# What suits a nanobody to a DUF1934 domain-containing protein?

The target is a DUF1934 domain-containing protein from Lactobacillales. Every structure and every effect on binding described here is computed from models, and none has been tested at the bench.

Target sequence, possibly one domain of the protein: MKLTIETVLSQGGETMKQRMLADATRLRKDSGFVLSYVEEETNTRVKIEVNTTEATPQVTLHRQGDVRSQMDFHHTKATKGIYELGAGRQMHFEIRTKQVHLEETEEMVLLVLEYQLFQQKQLITSSLVTFQLQIKENV

Starting nanobody sequence: QVQLVESGGGLVQAEGSLRLSCLVSGDVFEPLIQGWYRQAPGKQREFVARITASGKKHYADSVRGRFTISKDNSKKTLYLQMGSLQPEDTAVYYCRLLSLMTYWGQGTQVTVSS

Modelled complex:
């Protein structure tokens, strides 16, 4: 299945926009689903766990490879982001999520995450990330 | 504002050597991965080498044994030592830095004459 990932990220007055295409799979669960793909540039497996048991979804983004991280997203509660730096060192963030939007049809999945990363109560980045999975190919 | 500036490119004869440098300027959050990519005319950009925060190095098969990636954190500089250069190594070489954002340099031309 084709996954399009679009990121708008702001840090220190600079904004970066990035678009990535990946081959993805979707594993259905009783509590929602998991999207899986590989970031080939970093040889990193990415898993996006989407829990749909509540009205607003809860999301965990997990990276394993040359980048190792976990980011938890909740629309009303501050959550944690953790990056592994090697040799037991870690980098920690507080995540404040502004939006989690999920739309599912027979043809596509759209997941939108809007969030901020904080460290020691200081804003580090603001991000808007869009995941669009095409389930059925047109043509 | 984060900027990556490559230098050290140029024209070199086959079997020659070049050392590329990438200076990182600005306030960059802890780098996770730093690397080199290249793009030959009419081709897709390809991976060359990367170094992780812990110092683990990875190379494309086409350059293994001929190229060496390294970094100097005190100078905020990433290096690519290129040896035994061949005409097929002719490309624009790009520096890349991954932290919370991905940053790219503007590229430096490497031309290997036969």
């Amino acid at each position: 299945m084709k996954l399009t990932i679009e990121t708008v990220l702001s840090q220190g007055g600079e904004t970066m926009k990035q678009r990535m295409l990946a081959d993805a799979t979707r594993l259905r669960k009783d509590s929602g689903f998991v999207l899986s793909y590989v970031e080939e540039e970093t040889n990193t497996r990415v898993k996006i766990e989407v829990n749909t048991t509540e009205a607003t979804p809860q999301v965990t983004l997990h990276r394993q490879g040359d980048v190792r991280s976990q980011m938890d997203f909740h629309h009303t509660k501050a959550t944690k982001g953790i990056y592994e730096l090697g040799a037991g060192r870690q980098m920690h963030f507080e995540i404040r999520t502004k939006q989690v939007h999920l739309e599912e049809t027979e043809e596509m999945v759209l997941l939108v995450l809007e969030y901020q990363l904080f460290q020691q109560k200081q804003l580090i980045t603001s991000s808007l990330v869009t995941f669009q999975l095409q389930i059925k190919e047109n043509v | 504002q984060v900027q990556l500036v490559e230098s050290g490119g140029g024209l070199v004869q086959a079997e020659g050597s070049l050392r590329l440098s990438c200076l990182v300027s600005g306030d960059v959050f802890e780098p996770l991965i730093q690397g080199w990519y290249r793009q030959a005319p009419g081709k897709q950009r390809e991976f060359v080498a990367r170094i992780t925060a812990s110092g683990k190095k990875h190379y494309a098969d086409s350059v293994r044994g001929r190229f060496t990636i390294s970094k100097d954190n005190s100078k905020k500089t990433l290096y690519l030592q290129m040896g035994s250069l061949q005409p097929e190594d002719t490309a624009v070489y790009y520096c890349r830095l991954l932290s919370l954002m991905t940053y790219w340099g503007q590229g430096t031309q490497v031309t290997v004459s036969s």

## 1. Positions 56, 101 and 102

The starting design is the first reference, and its residues are numbered sequentially along the chain. What happens if three swaps bring in positive charge: lysine 56 to arginine in CDR2, with methionine 101 to arginine and threonine 102 to arginine in CDR3?

Prediction: the trio is predicted to bind more tightly, and it becomes the reference. Met101 rests on the target's Leu9 and Met16; Arg101 keeps both, adds Gln11 and forms a salt bridge with Glu14. Thr102 makes only slight contact with Met16 and Gln18, whereas Arg102 forms salt bridges with Glu39 and Glu41. Position 56 has no steady contact either way. The likely reason is charge: arginines suit this acidic patch.

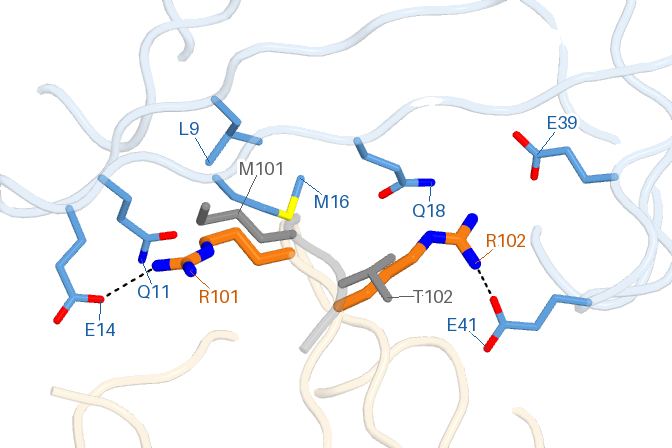
Methionine 101 to arginine and threonine 102 to arginine, old side chains in gray and new ones in orange, with target residues including Glu14, Glu39 and Glu41 in blue. The close-ups each come from a single predicted structure, whose polar contacts are dashed; the text counts only contacts that most of the models share.

## 2. Positions 54, 56 and 102

Can CDR2 take more aromatic bulk while CDR3 gives up a charge? The swaps are serine 54 to tyrosine, arginine 56 to phenylalanine and arginine 102 to proline.

Prediction: the combination is expected to hurt badly, so the reference stays. The model finds no reliable placement for this variant, which leaves no new contacts to read. In the reference, Ser54 lightly touches Leu85 and Gly86, Arg56 has no steady partner, and Arg102 pairs with Glu39 and Glu41. Proline carries no charge to replace those salt bridges, which may be part of the problem.

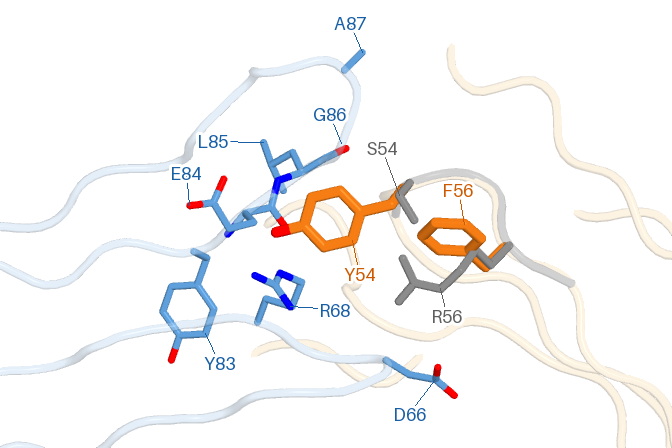
Arginine 56 to phenylalanine and serine 54 to tyrosine, with the variant laid onto the earlier design's pose near target residues Asp66, Leu85 and Gly86.

## 3. Positions 32 and 56

Leu32, in CDR1, packs against the target's Tyr83. Would a larger ring do better there? This round pairs leucine 32 to phenylalanine with arginine 56 to aspartate.

Prediction: much weaker binding is predicted, and the reference is unchanged. Phe32 keeps Tyr83 and even adds Leu85 and Met91, while position 56 still touches nothing steadily. The binder shifts, though, and His58 loses its packing on Asp66. The contacts alone do not account for so large a drop.

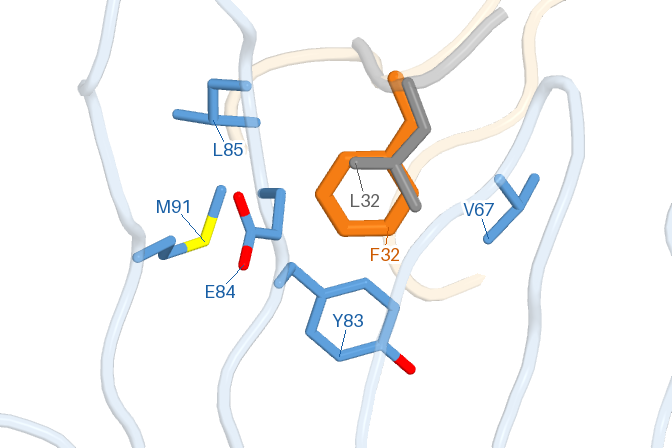
Leucine 32 to phenylalanine, beside target residues including Tyr83, Leu85 and Met91.

## 4. Positions 29 and 54

Phe29, in CDR1, packs on four target residues. What if it turns polar, with phenylalanine 29 to glutamine, while serine 54 to alanine trims CDR2?

Prediction: the pair is predicted to be helpful and is carried forward as the new reference. That is surprising on contacts. Phe29 covers Met91, Phe93, Gln119 and Ile124, while Gln29 only grazes the last two. Ala54 touches Leu85 and Gly86 as lightly as serine did. Elsewhere, Leu100 gains Met91 and Ile124 but gives up Thr125, and Arg101 loses Leu9 and its salt bridge with Glu14. This balance does not explain the gain.

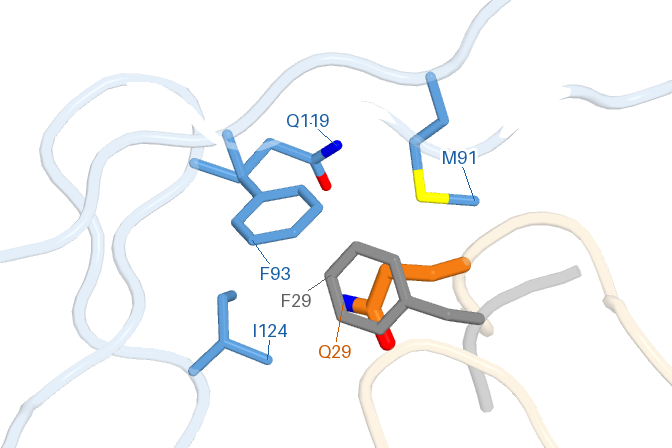
Phenylalanine 29 to glutamine, near target residues Met91, Phe93, Gln119 and Ile124.

## 5. Positions 32 and 50

Does position 32 accept a charge, and can position 50 do without one? The swaps are leucine 32 to glutamate and arginine 50 to serine.

Prediction: together they are predicted to be very harmful, and the reference holds. Glu32 still packs on Tyr83. Arg50, in CDR2, has a salt bridge with Asp66, packing on Thr42 and a hydrogen bond to the backbone of Glu41; Ser50 retains only the hydrogen bond. Losing the charge pair with Asp66 is a plausible cause, though the two swaps cannot be separated.

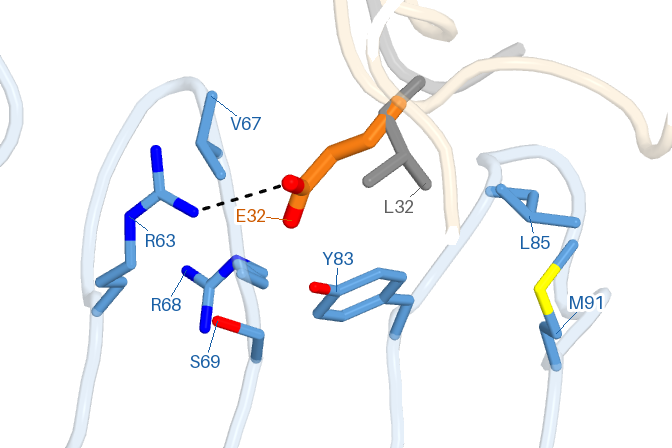
Leucine 32 to glutamate, with target residues including Val67, Tyr83, Leu85 and Met91.

## 6. Positions 96 and 103

Arg96 and Tyr103 both lie in CDR3. What follows from arginine 96 to isoleucine together with tyrosine 103 to arginine?

Prediction: this variant is predicted to bind far more weakly, so nothing is carried forward. Arg96 holds a salt bridge with the target's Glu41, and Ile96 has no steady contact. Position 103 makes only slight contact with Gln11 before and after. Gln29 gains a hydrogen bond to Gln11 and packing on Met91, apparently without compensating. An uncharged side chain cannot pair with Glu41, which probably matters here.

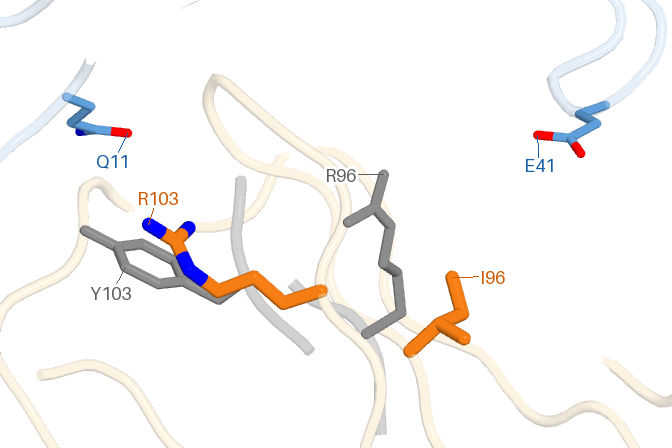
Tyrosine 103 to arginine and arginine 96 to isoleucine, with target residues Gln11 and Glu41.

## 7. Positions 30, 50 and 100

How much change can the two binding loops and CDR3 absorb at once? Here glutamate 30 goes to arginine, arginine 50 to histidine and leucine 100 to methionine.

Prediction: a large loss is expected, and the reference remains. No trustworthy placement emerges for the variant. The reference has Glu30 packing on Leu85 and in a salt bridge with Arg89, Arg50 paired with Asp66, and Leu100 nested among Tyr83, Met91, Phe93 and Ile124. One possible factor is that Arg30 would bring positive charge to the target's own Arg89.

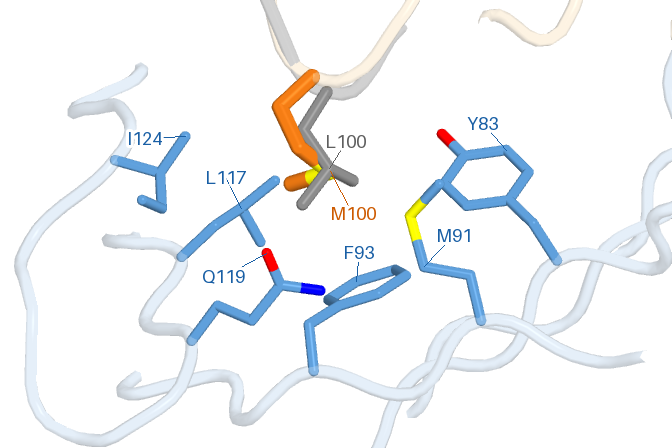
Leucine 100 to methionine, with the variant laid onto the earlier design's pose near target residues including Tyr83, Met91, Phe93 and Ile124.

## 8. Positions 30 and 52

What if CDR1 and CDR2 each receive a greasy side chain, through glutamate 30 to isoleucine and threonine 52 to isoleucine?

Prediction: the pair is predicted to be harmful, though less drastically than many losses, and the reference stands. Ile30 trades the salt bridge with Arg89 and packing on Leu85 for packing on Met91 and Phe93. Position 52 packs on Asp66 in both versions. Arg50 also loses Thr42. A greasy Ile52 against acidic Asp66 may be a poor match, but the contacts do not prove it.

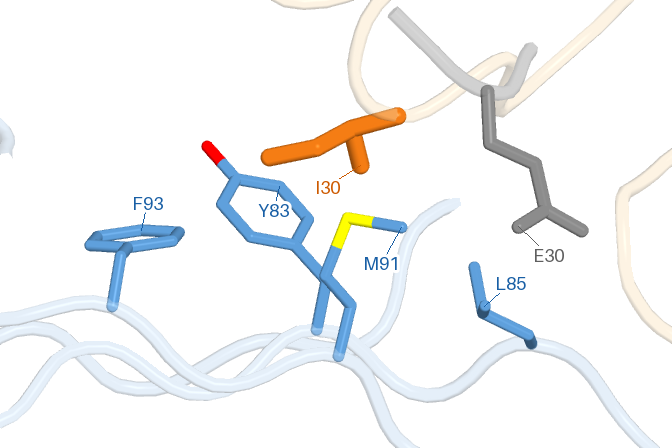
Glutamate 30 to isoleucine, with the old binder laid onto the new pose near target residues Tyr83, Leu85, Met91 and Phe93.

## 9. Positions 30 and 31

Now glutamate 30 to isoleucine returns, this time with its CDR1 neighbor, proline 31 to isoleucine. Does the partner matter?

Prediction: this pair is predicted to bind more tightly than the reference, and takes its place. Ile30 gives up the salt bridge with Arg89 but packs on Tyr83, Leu85 and Met91. Position 31 barely meets Leu85 before or after. The likely benefit is a nonpolar side chain on a largely nonpolar surface. Since the previous round shares the isoleucine at 30, that swap alone does not decide the outcome.

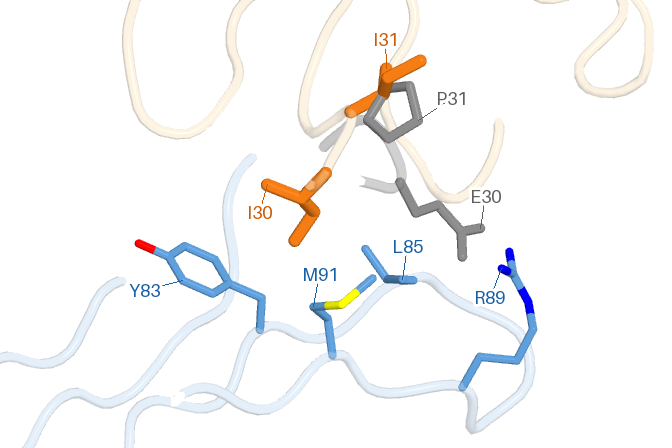
Glutamate 30 to isoleucine and proline 31 to isoleucine, with target residues Tyr83, Leu85, Arg89 and Met91.

## 10. Positions 96 and 100

Can CDR3 exchange the roles of two residues, losing a charge at one and gaining it at another? The swaps are arginine 96 to methionine and leucine 100 to arginine.

Prediction: severe harm is predicted, leaving the reference in place. Again the model cannot place the variant with confidence. Before the change, Arg96 pairs with Glu41, and Leu100 packs on Tyr83, Phe93, Leu117 and Thr125. A charged Arg100 is probably ill suited to that mostly nonpolar pocket.

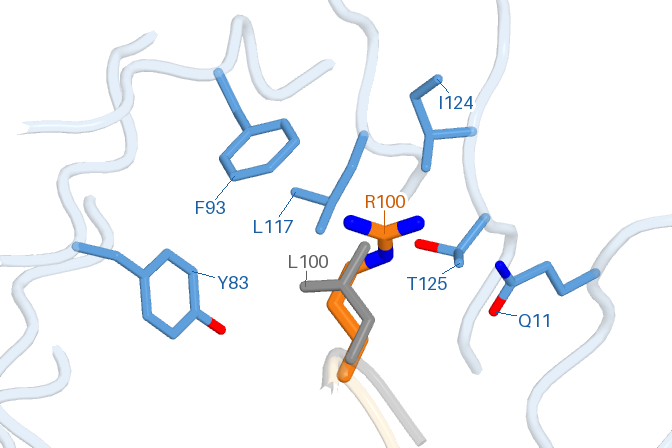
Leucine 100 to arginine, with target residues including Tyr83, Phe93, Leu117 and Thr125.

## 11. Positions 32 and 102

Would a flexible nonpolar side chain suit position 32, and a nonpolar one suit 102? The round tests leucine 32 to methionine with arginine 102 to isoleucine.

Prediction: binding is expected to be much weaker, and the reference is kept. Met32 holds Tyr83 and gains Val67. Ile102, however, only brushes Met16 and Gln18, where Arg102 forms a salt bridge with Glu41. That lost charge pairing is the clearer suspect, though the methionine is not cleared.

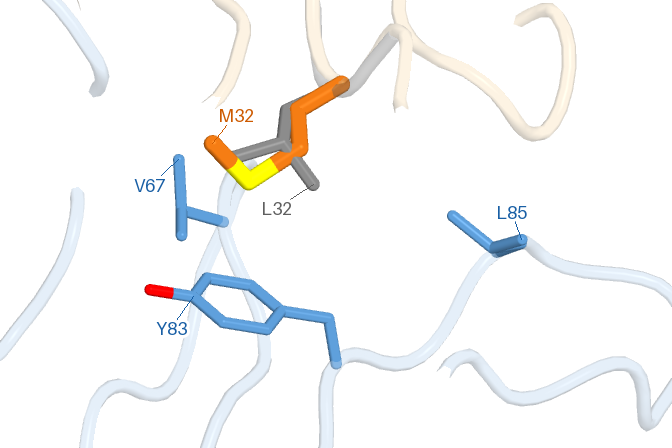
Leucine 32 to methionine, with target residues Val67, Tyr83 and Leu85.

## 12. Positions 32 and 96

Phenylalanine gets another hearing at position 32. What does leucine 32 to phenylalanine do alongside arginine 96 to valine?

Prediction: the two are predicted to be strongly harmful together; the reference does not move. Phe32 still packs on Tyr83, but Val96 has no steady contact in place of the salt bridge with Glu41. Ile33 also loses Val67, Ala53 loses Leu85 and Leu98 loses Glu41. The missing charge at 96 likely contributes.

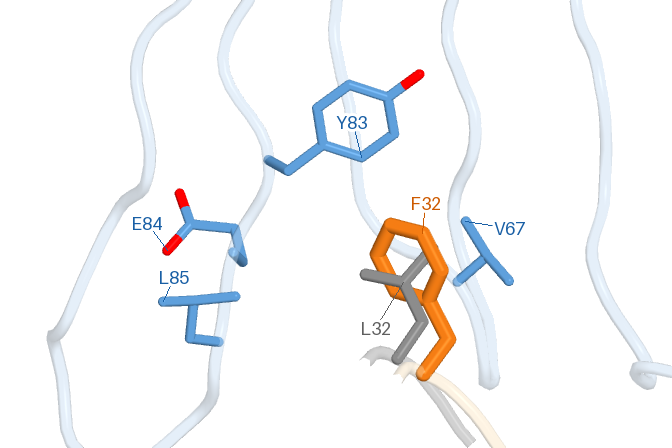
Leucine 32 to phenylalanine, with target residues including Val67, Tyr83 and Leu85.

## 13. Positions 29, 56 and 100

Is there room for large rings at the edges and a smaller residue in the middle? The swaps are glutamine 29 to tryptophan, arginine 56 to tyrosine and leucine 100 to valine.

Prediction: the trio is expected to hurt greatly, and the reference stays. The binder adopts a different pose. Trp29 has no steady contact, where Gln29 has a hydrogen bond to Gln11 and packs on Ile124. Tyr56 gains Gln18 and Met20, but Val100 leaves its former partners and only skims Gly12, Gln122 and Leu123. Valine's smaller size may fill the Leu100 site less well.

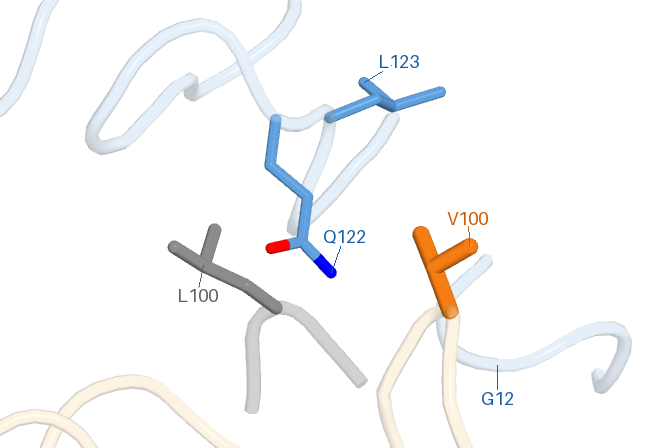
Leucine 100 to valine, with the old binder laid onto the new pose near target residues Gly12, Gln122 and Leu123.

## 14. Positions 30, 33 and 98

How does the interface respond to isoleucine 30 to valine, isoleucine 33 to aspartate and leucine 98 to valine?

Prediction: far weaker binding is predicted, so the reference survives. The pose changes: Val30 packs on Leu9, Asp33 on Met91 and Val98 on Leu85. In the reference, Ile30 covers Tyr83, Leu85 and Met91, Ile33 meets Thr42, Asp66 and Val67, and Leu98 packs on Glu41. An acidic residue 33 would probably repel Asp66 in the old pose.

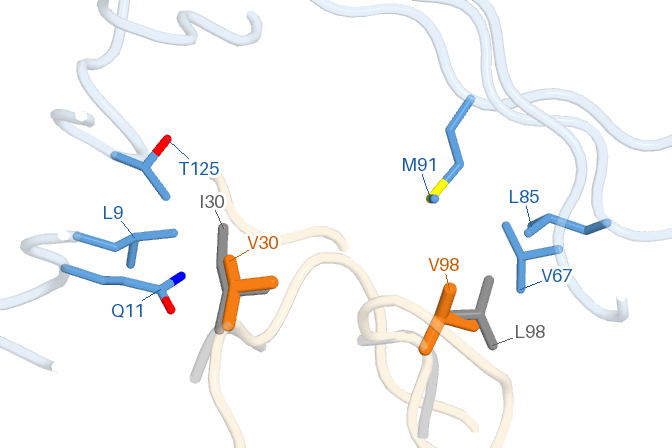
Isoleucine 30 to valine and leucine 98 to valine, with the old binder laid onto the new pose near target residues including Leu9, Leu85 and Met91.

## 15. Positions 30, 53 and 96

Can added aromatic contact make up for a lost charge? Isoleucine 30 goes to phenylalanine, alanine 53 to tryptophan and arginine 96 to asparagine.

Prediction: the result is predicted to be very harmful, with no change of reference. Phe30 keeps Ile30's three partners and adds Phe93, and Trp53 packs on Leu85 as Ala53 does. Asn96 has no steady contact. Being neutral, it cannot restore the salt bridge with Glu41, a likely part of the loss.

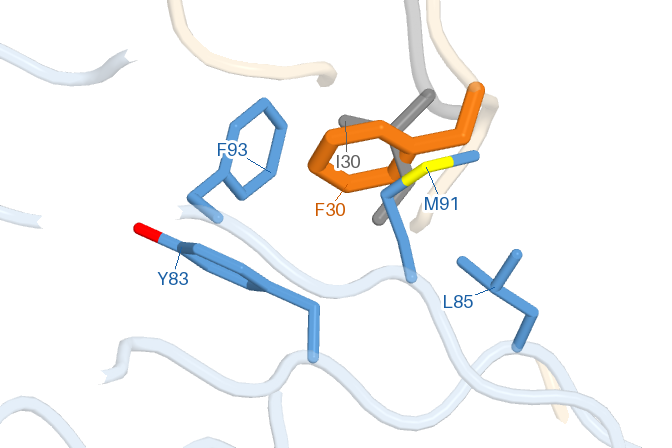
Isoleucine 30 to phenylalanine, with target residues Tyr83, Leu85, Met91 and Phe93.

## 16. Positions 56 and 100

Leucine and isoleucine have the same atoms in a different arrangement. Does that matter in leucine 100 to isoleucine, made with arginine 56 to proline?

Prediction: this pair is expected to hurt severely, and the reference continues. In the altered pose, Ile100 packs on Thr42 rather than Tyr83, Phe93, Leu117 and Thr125. Pro56 lightly touches Gln120, where Arg56 has no steady contact. Side-chain shape at 100 may matter, but proline 56 could equally be involved.

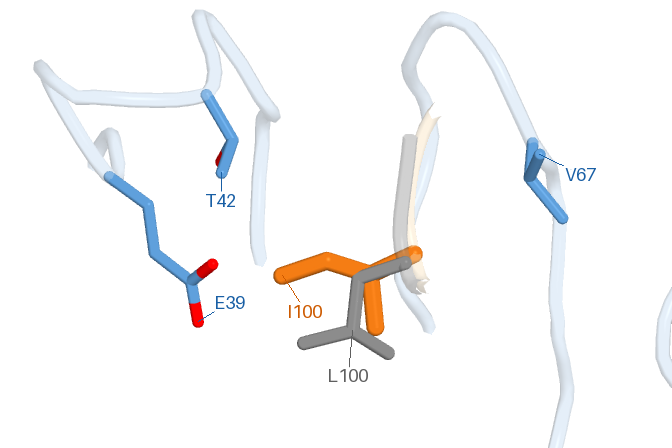
Leucine 100 to isoleucine, with the old binder laid onto the new pose near target residues Glu39, Thr42 and Val67.

## 17. Positions 29, 33 and 101

What if three positions become nonpolar or slimmer: glutamine 29 to valine, isoleucine 33 to valine and arginine 101 to methionine?

Prediction: the trio is predicted to be helpful and becomes the reference. Val29 gives up the hydrogen bond to Gln11 but packs on Phe93 and Ile124. Val33 keeps Asp66 and loses Thr42 and Val67. Met101 gives up the salt bridge with Glu14, yet packs on Leu9, Gln11, Glu14, Thr15 and Met16. Broader nonpolar contact at 29 and 101 may outweigh the lost polar links.

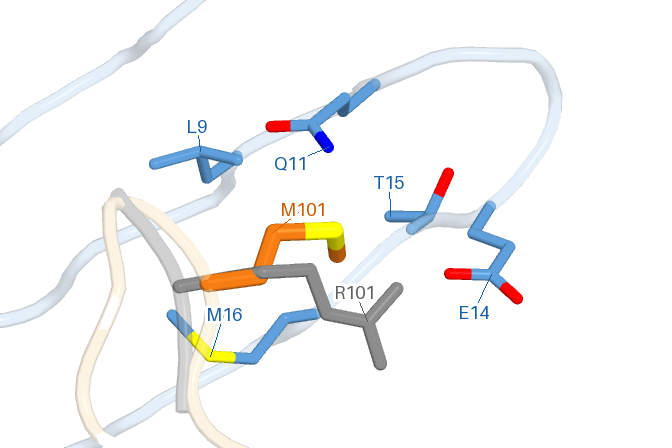
Arginine 101 to methionine, with target residues Leu9, Gln11, Glu14, Thr15 and Met16.

## What this target wants from a binder

The last reference is the best design overall, predicted to bind far more tightly than the starting one.

Final sequence: QVQLVESGGGLVQAEGSLRLSCLVSGDVVIILVQGWYRQAPGKQREFVARITAAGRKHYADSVRGRFTISKDNSKKTLYLQMGSLQPEDTAVYYCRLLSLMRYWGQGTQVTVSS

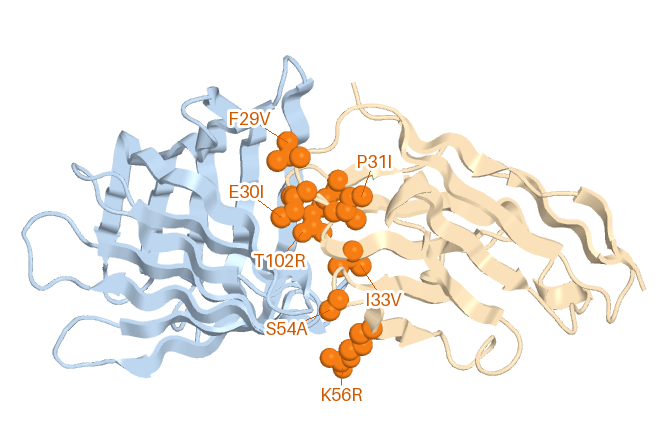
The whole final complex, target in pale blue and binder in pale orange, with side chains that differ from the start shown as orange spheres.

The predictions favor positive charge facing the target's acidic loops. Arg96 and Arg102 pair with Glu41, and Arg50 pairs with Asp66. Every variant that removes one of these arginines is predicted to be far weaker, although each carries other swaps too.

They also favor nonpolar side chains over the surface around Tyr83, Leu85, Met91, Phe93, Leu117 and Ile124. Leu100 and Leu32 look like the residues to keep: all replacements tried at either fall in much weaker combinations, even similar ones such as isoleucine or methionine at 100. Isoleucine at 30 appears in one helpful pair and one harmful pair, so its value depends on its company.

Some positions look more forgiving. Glutamine and valine at 29 both occur in improved designs, as do arginine and methionine at 101, and valine is accepted at 33. What the predictions advise against is charge at 32 or 100, acid at 33, and loss of the arginines at 50, 96 and 102. No swap was tested alone, so these remain leads rather than settled rules.